Student: What is the target?

Tutor: It is an HTH MarR-type domain-containing protein from Anaerolineales, possibly just one domain of it.

Student: And the site? The binder is a 93-residue minibinder, and these are the sequences.

Target: MSDDLSVEAYLYHHFHTIYVLLDDGDKRTFKQLDLTFTQYNFLRTLDAANADSLTVSEAAKILLCTRGNITRLVKRLEKSNLVRLGNDAHDQRLVRITLTAKGQGKFEQARQLHNASIQRRMAAFTPEQRQQLIDLTATAVRLLQADLATKTS

Starting binder: SLEESEEVLAQYSEEELIEAFNNASPKNKAIAQEVLDEMVDFSEEMGEELTDEDFFELDYGEIAEEYGMDKNEILIVLLGAYFQYRDYKKAKQ

The predicted pose of the binder on its target:
Amino acid sequence: MSDDLSVEAYLYHHFHTIYVLLDDGDKRTFKQLDLTFTQYNFLRTLDAANADSLTVSEAAKILLCTRGNITRLVKRLEKSNLVRLGNDAHDQRLVRITLTAKGQGKFEQARQLHNASIQRRMAAFTPEQRQQLIDLTATAVRLLQADLATKTS
Amino acid sequence: SLEESEEVLAQYSEEELIEAFNNASPKNKAIAQEVLDEMVDFSEEMGEELTDEDFFELDYGEIAEEYGMDKNEILIVLLGAYFQYRDYKKAKQ
Repeated sequence: MSDDLSVEAYLYHHFHTIYVLLDDGDKRTFKQLDLTFTQYNFLRTLDAANADSLTVSEAAKILLCTRGNITRLVKRLEKSNLVRLGNDAHDQRLVRITLTAKGQGKFEQARQLHNASIQRRMAAFTPEQRQQLIDLTATAVRLLQADLATKTS
Repeated sequence: SLEESEEVLAQYSEEELIEAFNNASPKNKAIAQEVLDEMVDFSEEMGEELTDEDFFELDYGEIAEEYGMDKNEILIVLLGAYFQYRDYKKAKQ
């Protein structure tokens, strides 16, 4: 084991640990409602659409999901009566995914719990600490996005 | 994920994975069958055939967490279930 951790490695380790801790908290929050984070995010996407529905292709693009993962996700939500499948009004060959009333209620409950969790967890920092973190993490986001763009563009 | 599925396929033949599924515990067989059935039912509703990629790219970590089981174990038995299904579909053509 190296005792010579670089400043860069130390910084990376902290970001990774923060991600794991935030993710664990989110899992605990959504588990209270028998939801995964992915399920929550799908319900949120349907609610935000304000339209009657999304096609499977539209949902996959918005969620940046593979077809296999969106397929399983939709079927699980349908079995829980949180969404339903129907035909598009203009093209009966297209299947559209609609949020049910139960799904709307479940999303609202999950959104409220998630917002409360975020508020509680972020309030542990002082206002000065939050501002410093906002500034530094904004810089980190820009730099990491730029790094990924050089590999894909 | 694709990487996880490819790692397993580097170690095991499809026939070995099918055998692993068929010899899995009743609990693990039931879970793998449930996941397979969900995807098959939805593909029929959509009128689209399931592909290898649909299974290889699944989030096995999320599935494992949902059922409270080991990720590597569910990956092996689910791939076996899928290959058995795929072979059955080919034989019926």

Tutor: The site is mostly helical and rich in positive charge, with target R67, R72, K75 and R76 around an exposed G68 and a nonpolar patch that includes V56, L85 and V95. All the structures and binding effects here are computed, not measured. Each trial is made from, and compared with, the best design so far.

Student: What happens with L58Y, in a binder loop?

Tutor: It ranks lower and is dropped. Leucine rests against target G68 and N69, whereas the tyrosine variant has no reliable pose. The larger ring may not fit so close to the target's backbone.

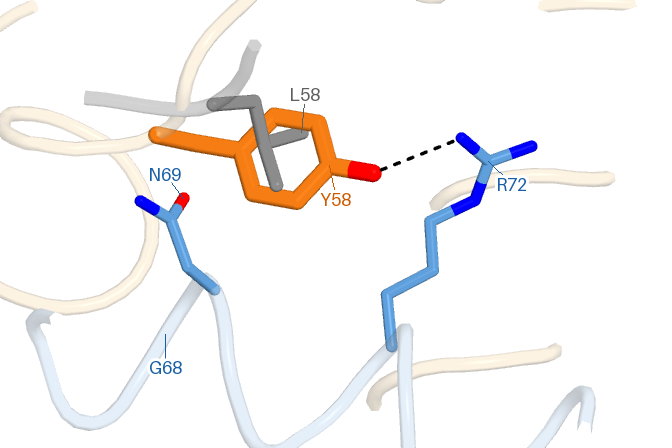
L58Y beside target G68, N69 and R72, with the old side chain gray, the new one orange and target residues blue. These views use one predicted model apiece and draw its polar contacts as dashes; the description keeps to bonds found in a majority of the models.

Student: And E48W, also in a loop?

Tutor: Predicted affinity rises, making this the best design so far. Glutamate forms a salt bridge with target R67, while tryptophan lies against both R67 and V56. A broad ring covering arginine and valine plausibly outweighs an exposed charge pair, even though binder D54 loses touch with target G68.

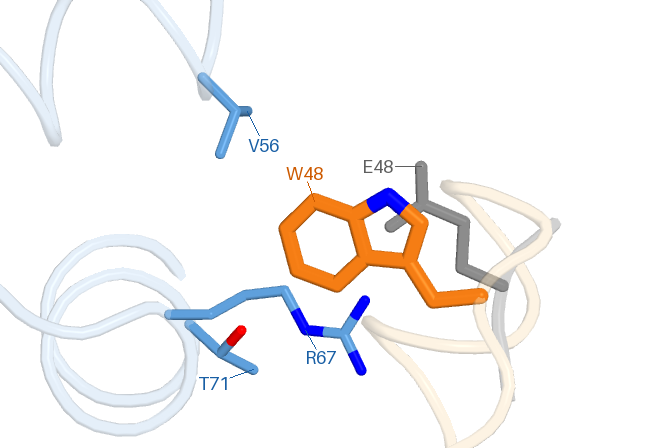
E48W with target V56, R67 and T71.

Student: What about E34M, E38D, T51I and E62R together?

Tutor: They rank about the same and are not kept. The binder sits differently: in helix 3, positions 34 and 38 give up salt bridges to target R76 and K79, and D38 hydrogen-bonds to target T66 and N69 instead. Loop residue I51 only grazes the target, and R62 in helix 5 meets target R67 despite their like charges.

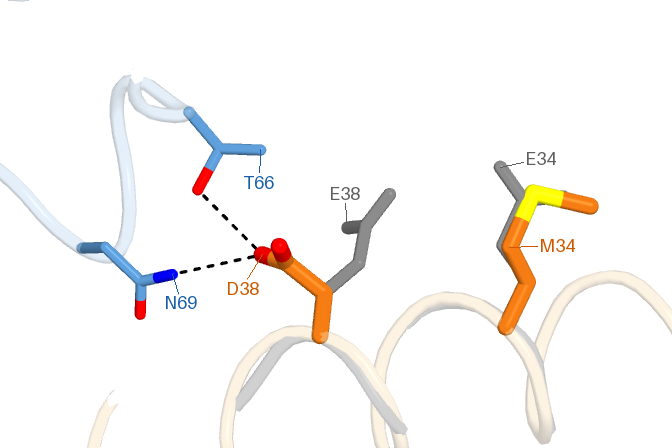
E38D and E34M with target T66 and N69, the old binder laid onto the new pose.

Student: How do M39Q, F42W, E62Q and E66D fare?

Tutor: The modelled interface deteriorates, so all are dropped. In helix 3, Q39 adds a hydrogen bond to the backbone of target G68, and W42 gains one to T71 while trading V74 for K75. In helix 5, Q62 stays marginal and D66 retains the salt bridges to target R72 and R76. Binder E38 loses contact with target K75 and R76, but no single change can be blamed.

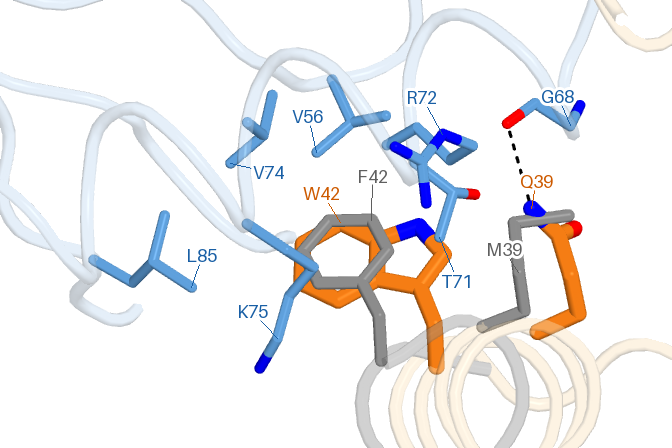
F42W and M39Q among target V56, G68, T71, R72, V74, K75 and L85.

Student: What does M46A do in helix 3?

Tutor: Predicted affinity holds steady, and methionine stays. Alanine loses target V56 but still touches V95, so the long side chain seems dispensable here.

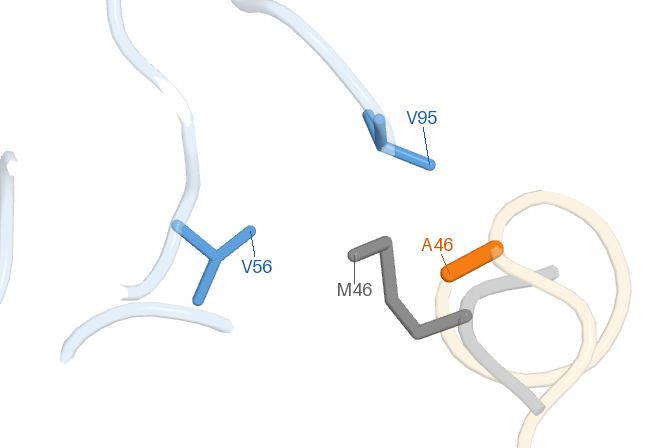
M46A with target V56 and V95.

Student: And W48V in the loop?

Tutor: The ranking is essentially unchanged, and tryptophan remains. Valine gives up target V56 and R67 and only brushes R93 and V95. Binder F42 and M46 pick up target V95 and L85 respectively, which may compensate.

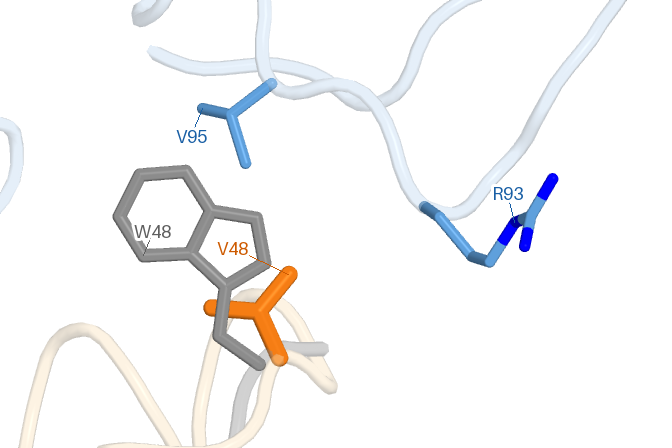
W48V with target R93 and V95, the old binder laid onto the new pose.

Student: What about reversing a charge in helix 3 with E45K?

Tutor: That is predicted to strengthen binding, and it is carried forward. Glutamate pairs with target K75 but also sits near the negative E78. Lysine gives up that pairing and lies against target V95. Relief of repulsion and the new nonpolar contact may both help.

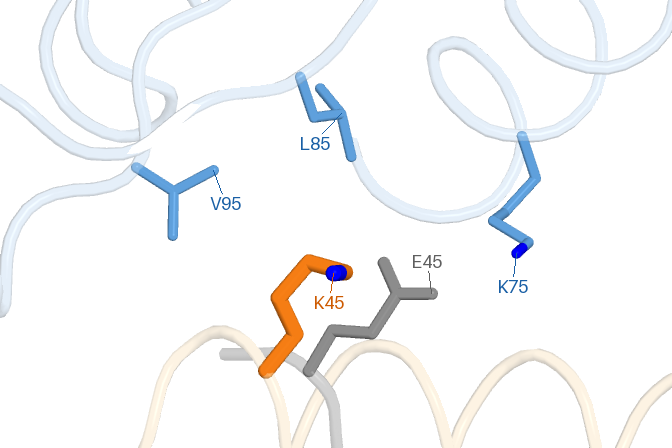
E45K with target K75, L85 and V95.

Student: How does E66D do alone, in helix 5?

Tutor: Predicted affinity falls, so glutamate stays. Both acids form salt bridges with target R72 and R76, but aspartate no longer packs against R76, and binder E38 and Y67 lose their bonds to it too. Shorter reach may be the cost in this setting.

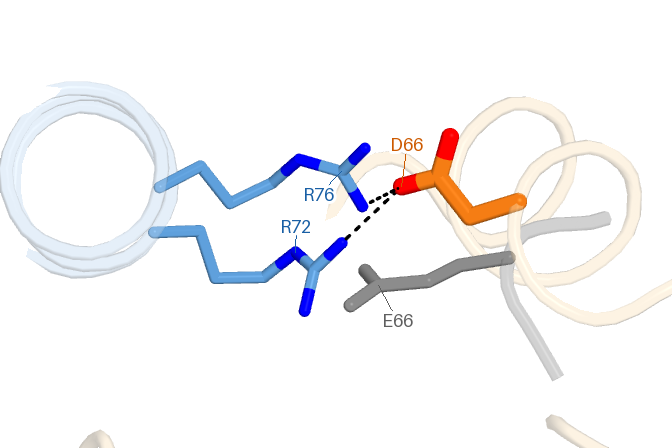
E66D with target R72 and R76.

Student: And E57A, in helix 4?

Tutor: It ranks level and is set aside. Alanine still touches target T66 and keeps the backbone hydrogen bond to N69, neither of which requires an acid.

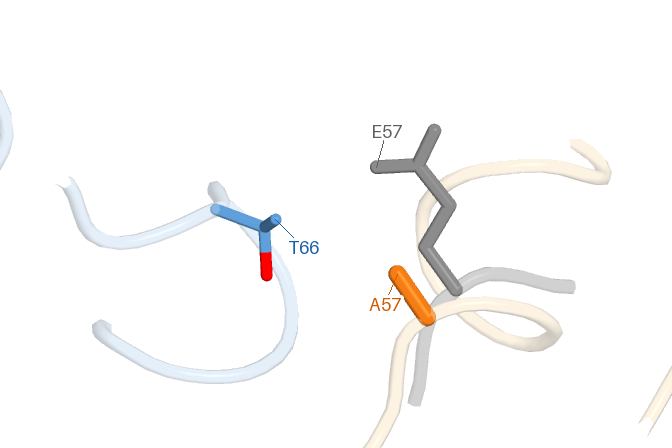
E57A beside target T66.

Student: What comes of K45E, W48E, E57D and L58Y?

Tutor: Predicted affinity decreases sharply, and the set is discarded. The old residues touch target V95, V56, R67, T66, G68 and R72, but the variant has no dependable pose to compare. It undoes both earlier gains and repeats the unfavorable tyrosine, so E57D cannot be judged separately.

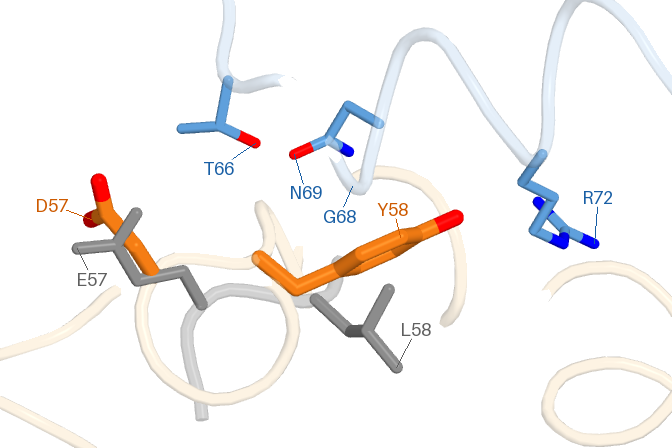
L58Y and E57D with target T66, G68, N69 and R72.

Student: What about E57H?

Tutor: Predicted affinity barely moves, and E57 stays. Histidine keeps the same contacts with target T66 and N69, again suggesting that the backbone matters more than the side chain.

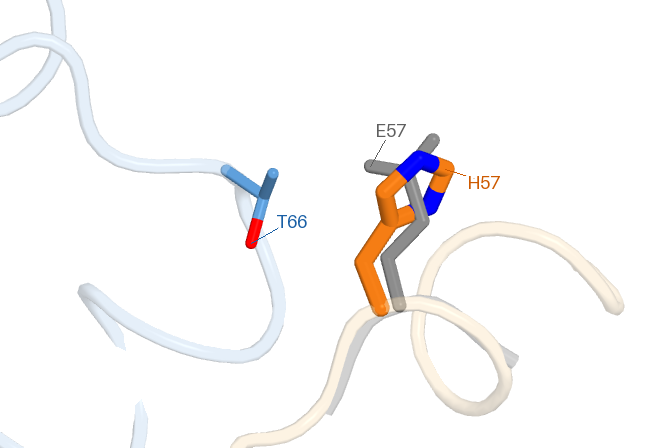
E57H beside target T66.

Student: And M39L, F42T, W48F and E66Q together?

Tutor: The modelled interface is about as good as before, and none is kept. Binder L39 trades target G68 for R72, T42 loses V56 and V74, and F48 preserves the tryptophan's contacts. Q66 replaces its salt bridges with a hydrogen bond to target R72. A new salt bridge from binder K45 to target E78 may offset some losses.

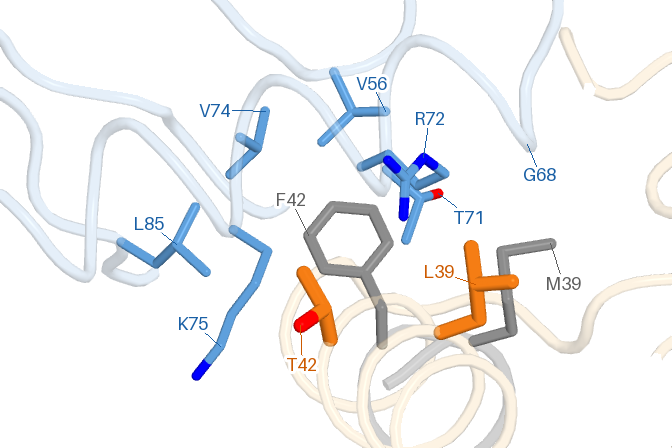
F42T and M39L among target V56, G68, T71, R72, V74, K75 and L85.

Student: What does D59N do, in the loop before helix 5?

Tutor: It leaves the ranking much as it is and is not adopted. The backbone hydrogen bond to target N69 survives, so the charge appears unnecessary.

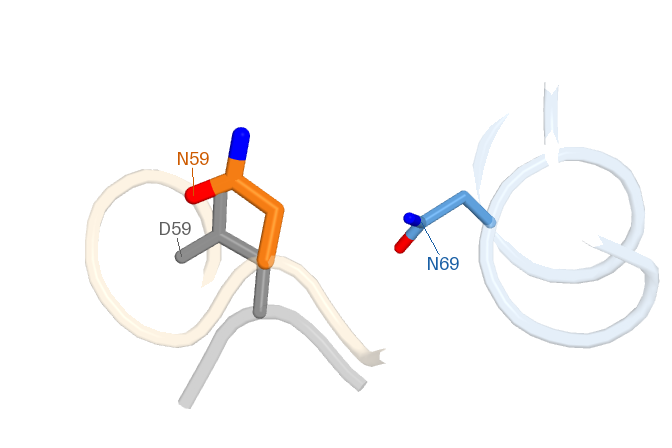
D59N beside target N69.

Student: How about E38L, K45E, E66D and I74L?

Tutor: Predicted affinity increases, and all are carried forward. Binder L38 exchanges salt bridges for packing against target K75 and R76, whose long stems suit a nonpolar neighbor. D66 keeps its arginine partners, touches target T36 and hydrogen-bonds to target Q39. E45 pairs with target K75 again, while L74 in helix 6, like the isoleucine, makes no lasting contact. Binder V35 and M39 also reach target R72, though W48 loses V56.

Student: Don't the earlier trials favor K45 and E66?

Tutor: They do, so the surroundings seem to matter. The gain belongs to the combination, since nothing isolates E38L or I74L.

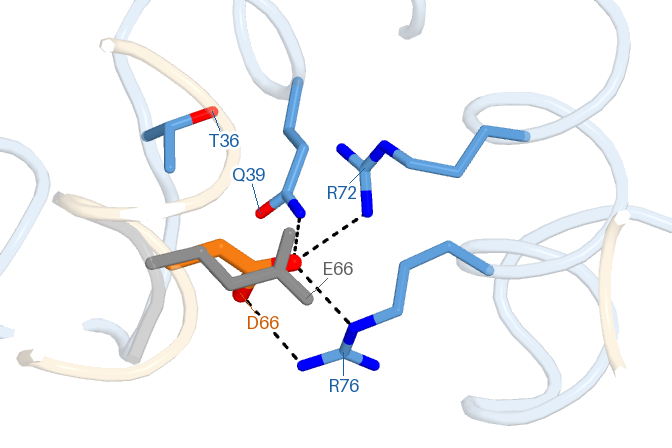
E66D with target T36, Q39, R72 and R76, the old binder laid onto the new pose.

Student: What happens with E34G, L38K, F42Y and D59H?

Tutor: They rank far lower and are dropped. No trustworthy pose emerges, so any cause is a guess. Glycine removes the acid paired with target K79 and may loosen helix 3, lysine brings positive charge toward target K75 and R76, and tyrosine adds a hydroxyl at a largely nonpolar patch. Histidine replaces the residue whose backbone bonds to target N69.

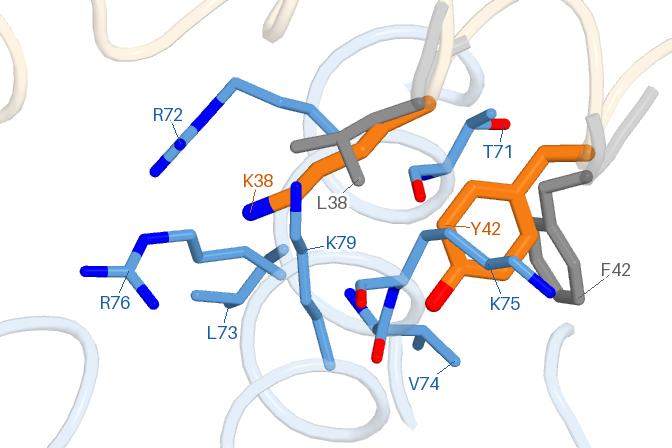
F42Y and L38K near target T71, R72, V74, K75, R76 and K79, the variant laid onto the earlier design's pose.

Student: And D59S alone?

Tutor: It is predicted to weaken binding, so aspartate stays. Serine keeps the backbone hydrogen bond to target N69 and even adds another to that residue. The contacts do not explain the loss.

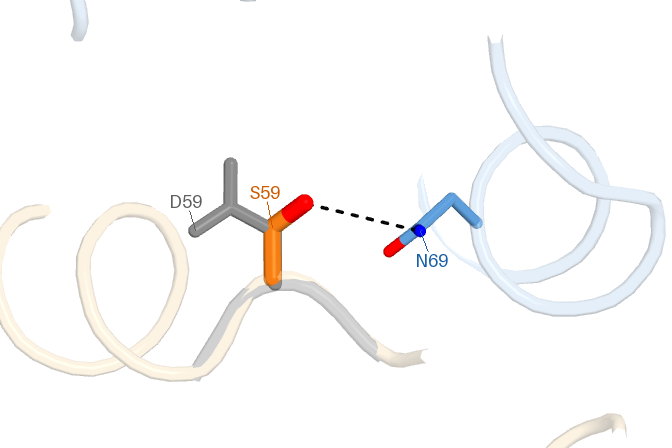
D59S beside target N69.

Student: What about E65R, in helix 5?

Tutor: Predicted affinity falls steeply, and the change is discarded. Glutamate lies against target K27 and T36, while the arginine variant cannot be placed with confidence. Repulsion from K27, perhaps with added bulk, is a plausible cause.

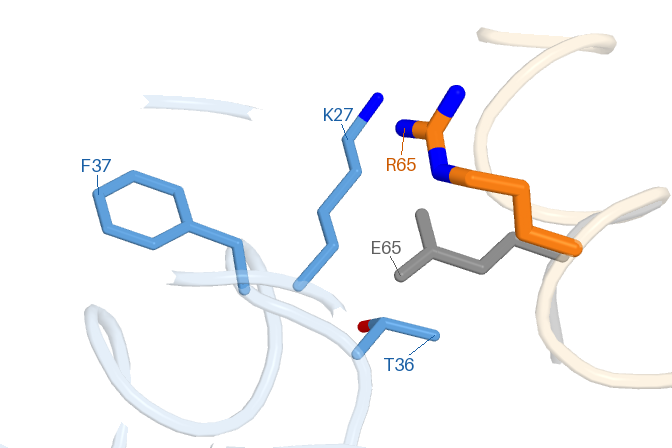
E65R near target K27, T36 and F37, the variant laid onto the earlier design's pose.

Student: And L38Q, E45F, D54L and E57Y?

Tutor: The modelled interface deteriorates badly, and none is kept. The changes remove the leucine against target K75 and R76 and the acids paired with K75 and R67, and put a large ring by T66. With no convincing pose, their effects cannot be separated.

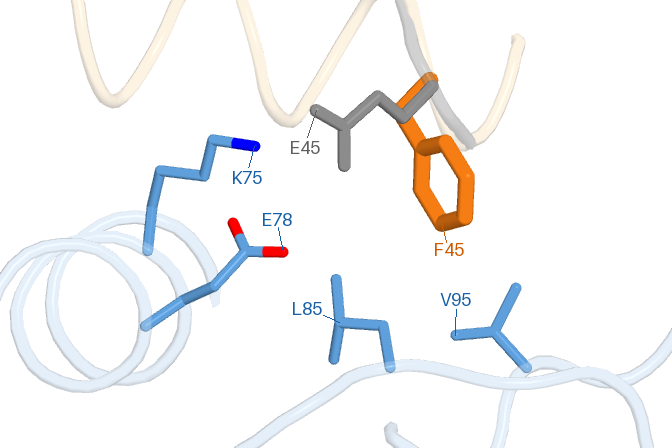
E45F near target K75, E78, L85 and V95, the variant laid onto the earlier design's pose.

Student: Which design is best overall?

Tutor: The one that differs from the start by E38L, E48W, E66D and I74L. It ranks far higher than the starting binder, and its interface is confidently predicted.

Final binder: SLEESEEVLAQYSEEELIEAFNNASPKNKAIAQEVLDLMVDFSEEMGWELTDEDFFELDYGEIAEDYGMDKNELLIVLLGAYFQYRDYKKAKQ

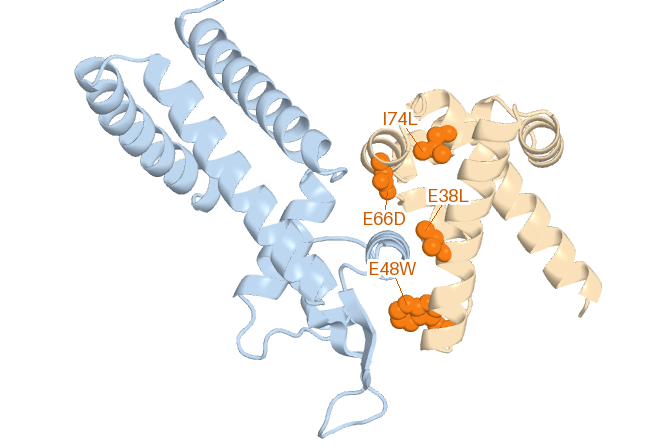
The final complex, with the target pale blue, the binder pale orange and side chains that differ from the start as orange spheres.

Student: So what does this target want from a binder?

Tutor: The predictions favor nonpolar packing bordered by acids. Binder M39 and F42 cover the area around target T71, L38 lies along target K75 and R76, and L58 fits against target G68. At binder position 48, tryptophan is favored over glutamate, though valine does about as well. Binder E34, D54, E62 and D66 meet the target's positive charges, and E65 sits by target K27.

Binder positions 46 and 57 tolerate alanine, while the preferences at 45 and 66 seem to depend on their surroundings. At 59, whose backbone bonds to target N69, aspartate or asparagine is favored over serine. The clearest things to avoid are tyrosine at binder position 58 and arginine at 65.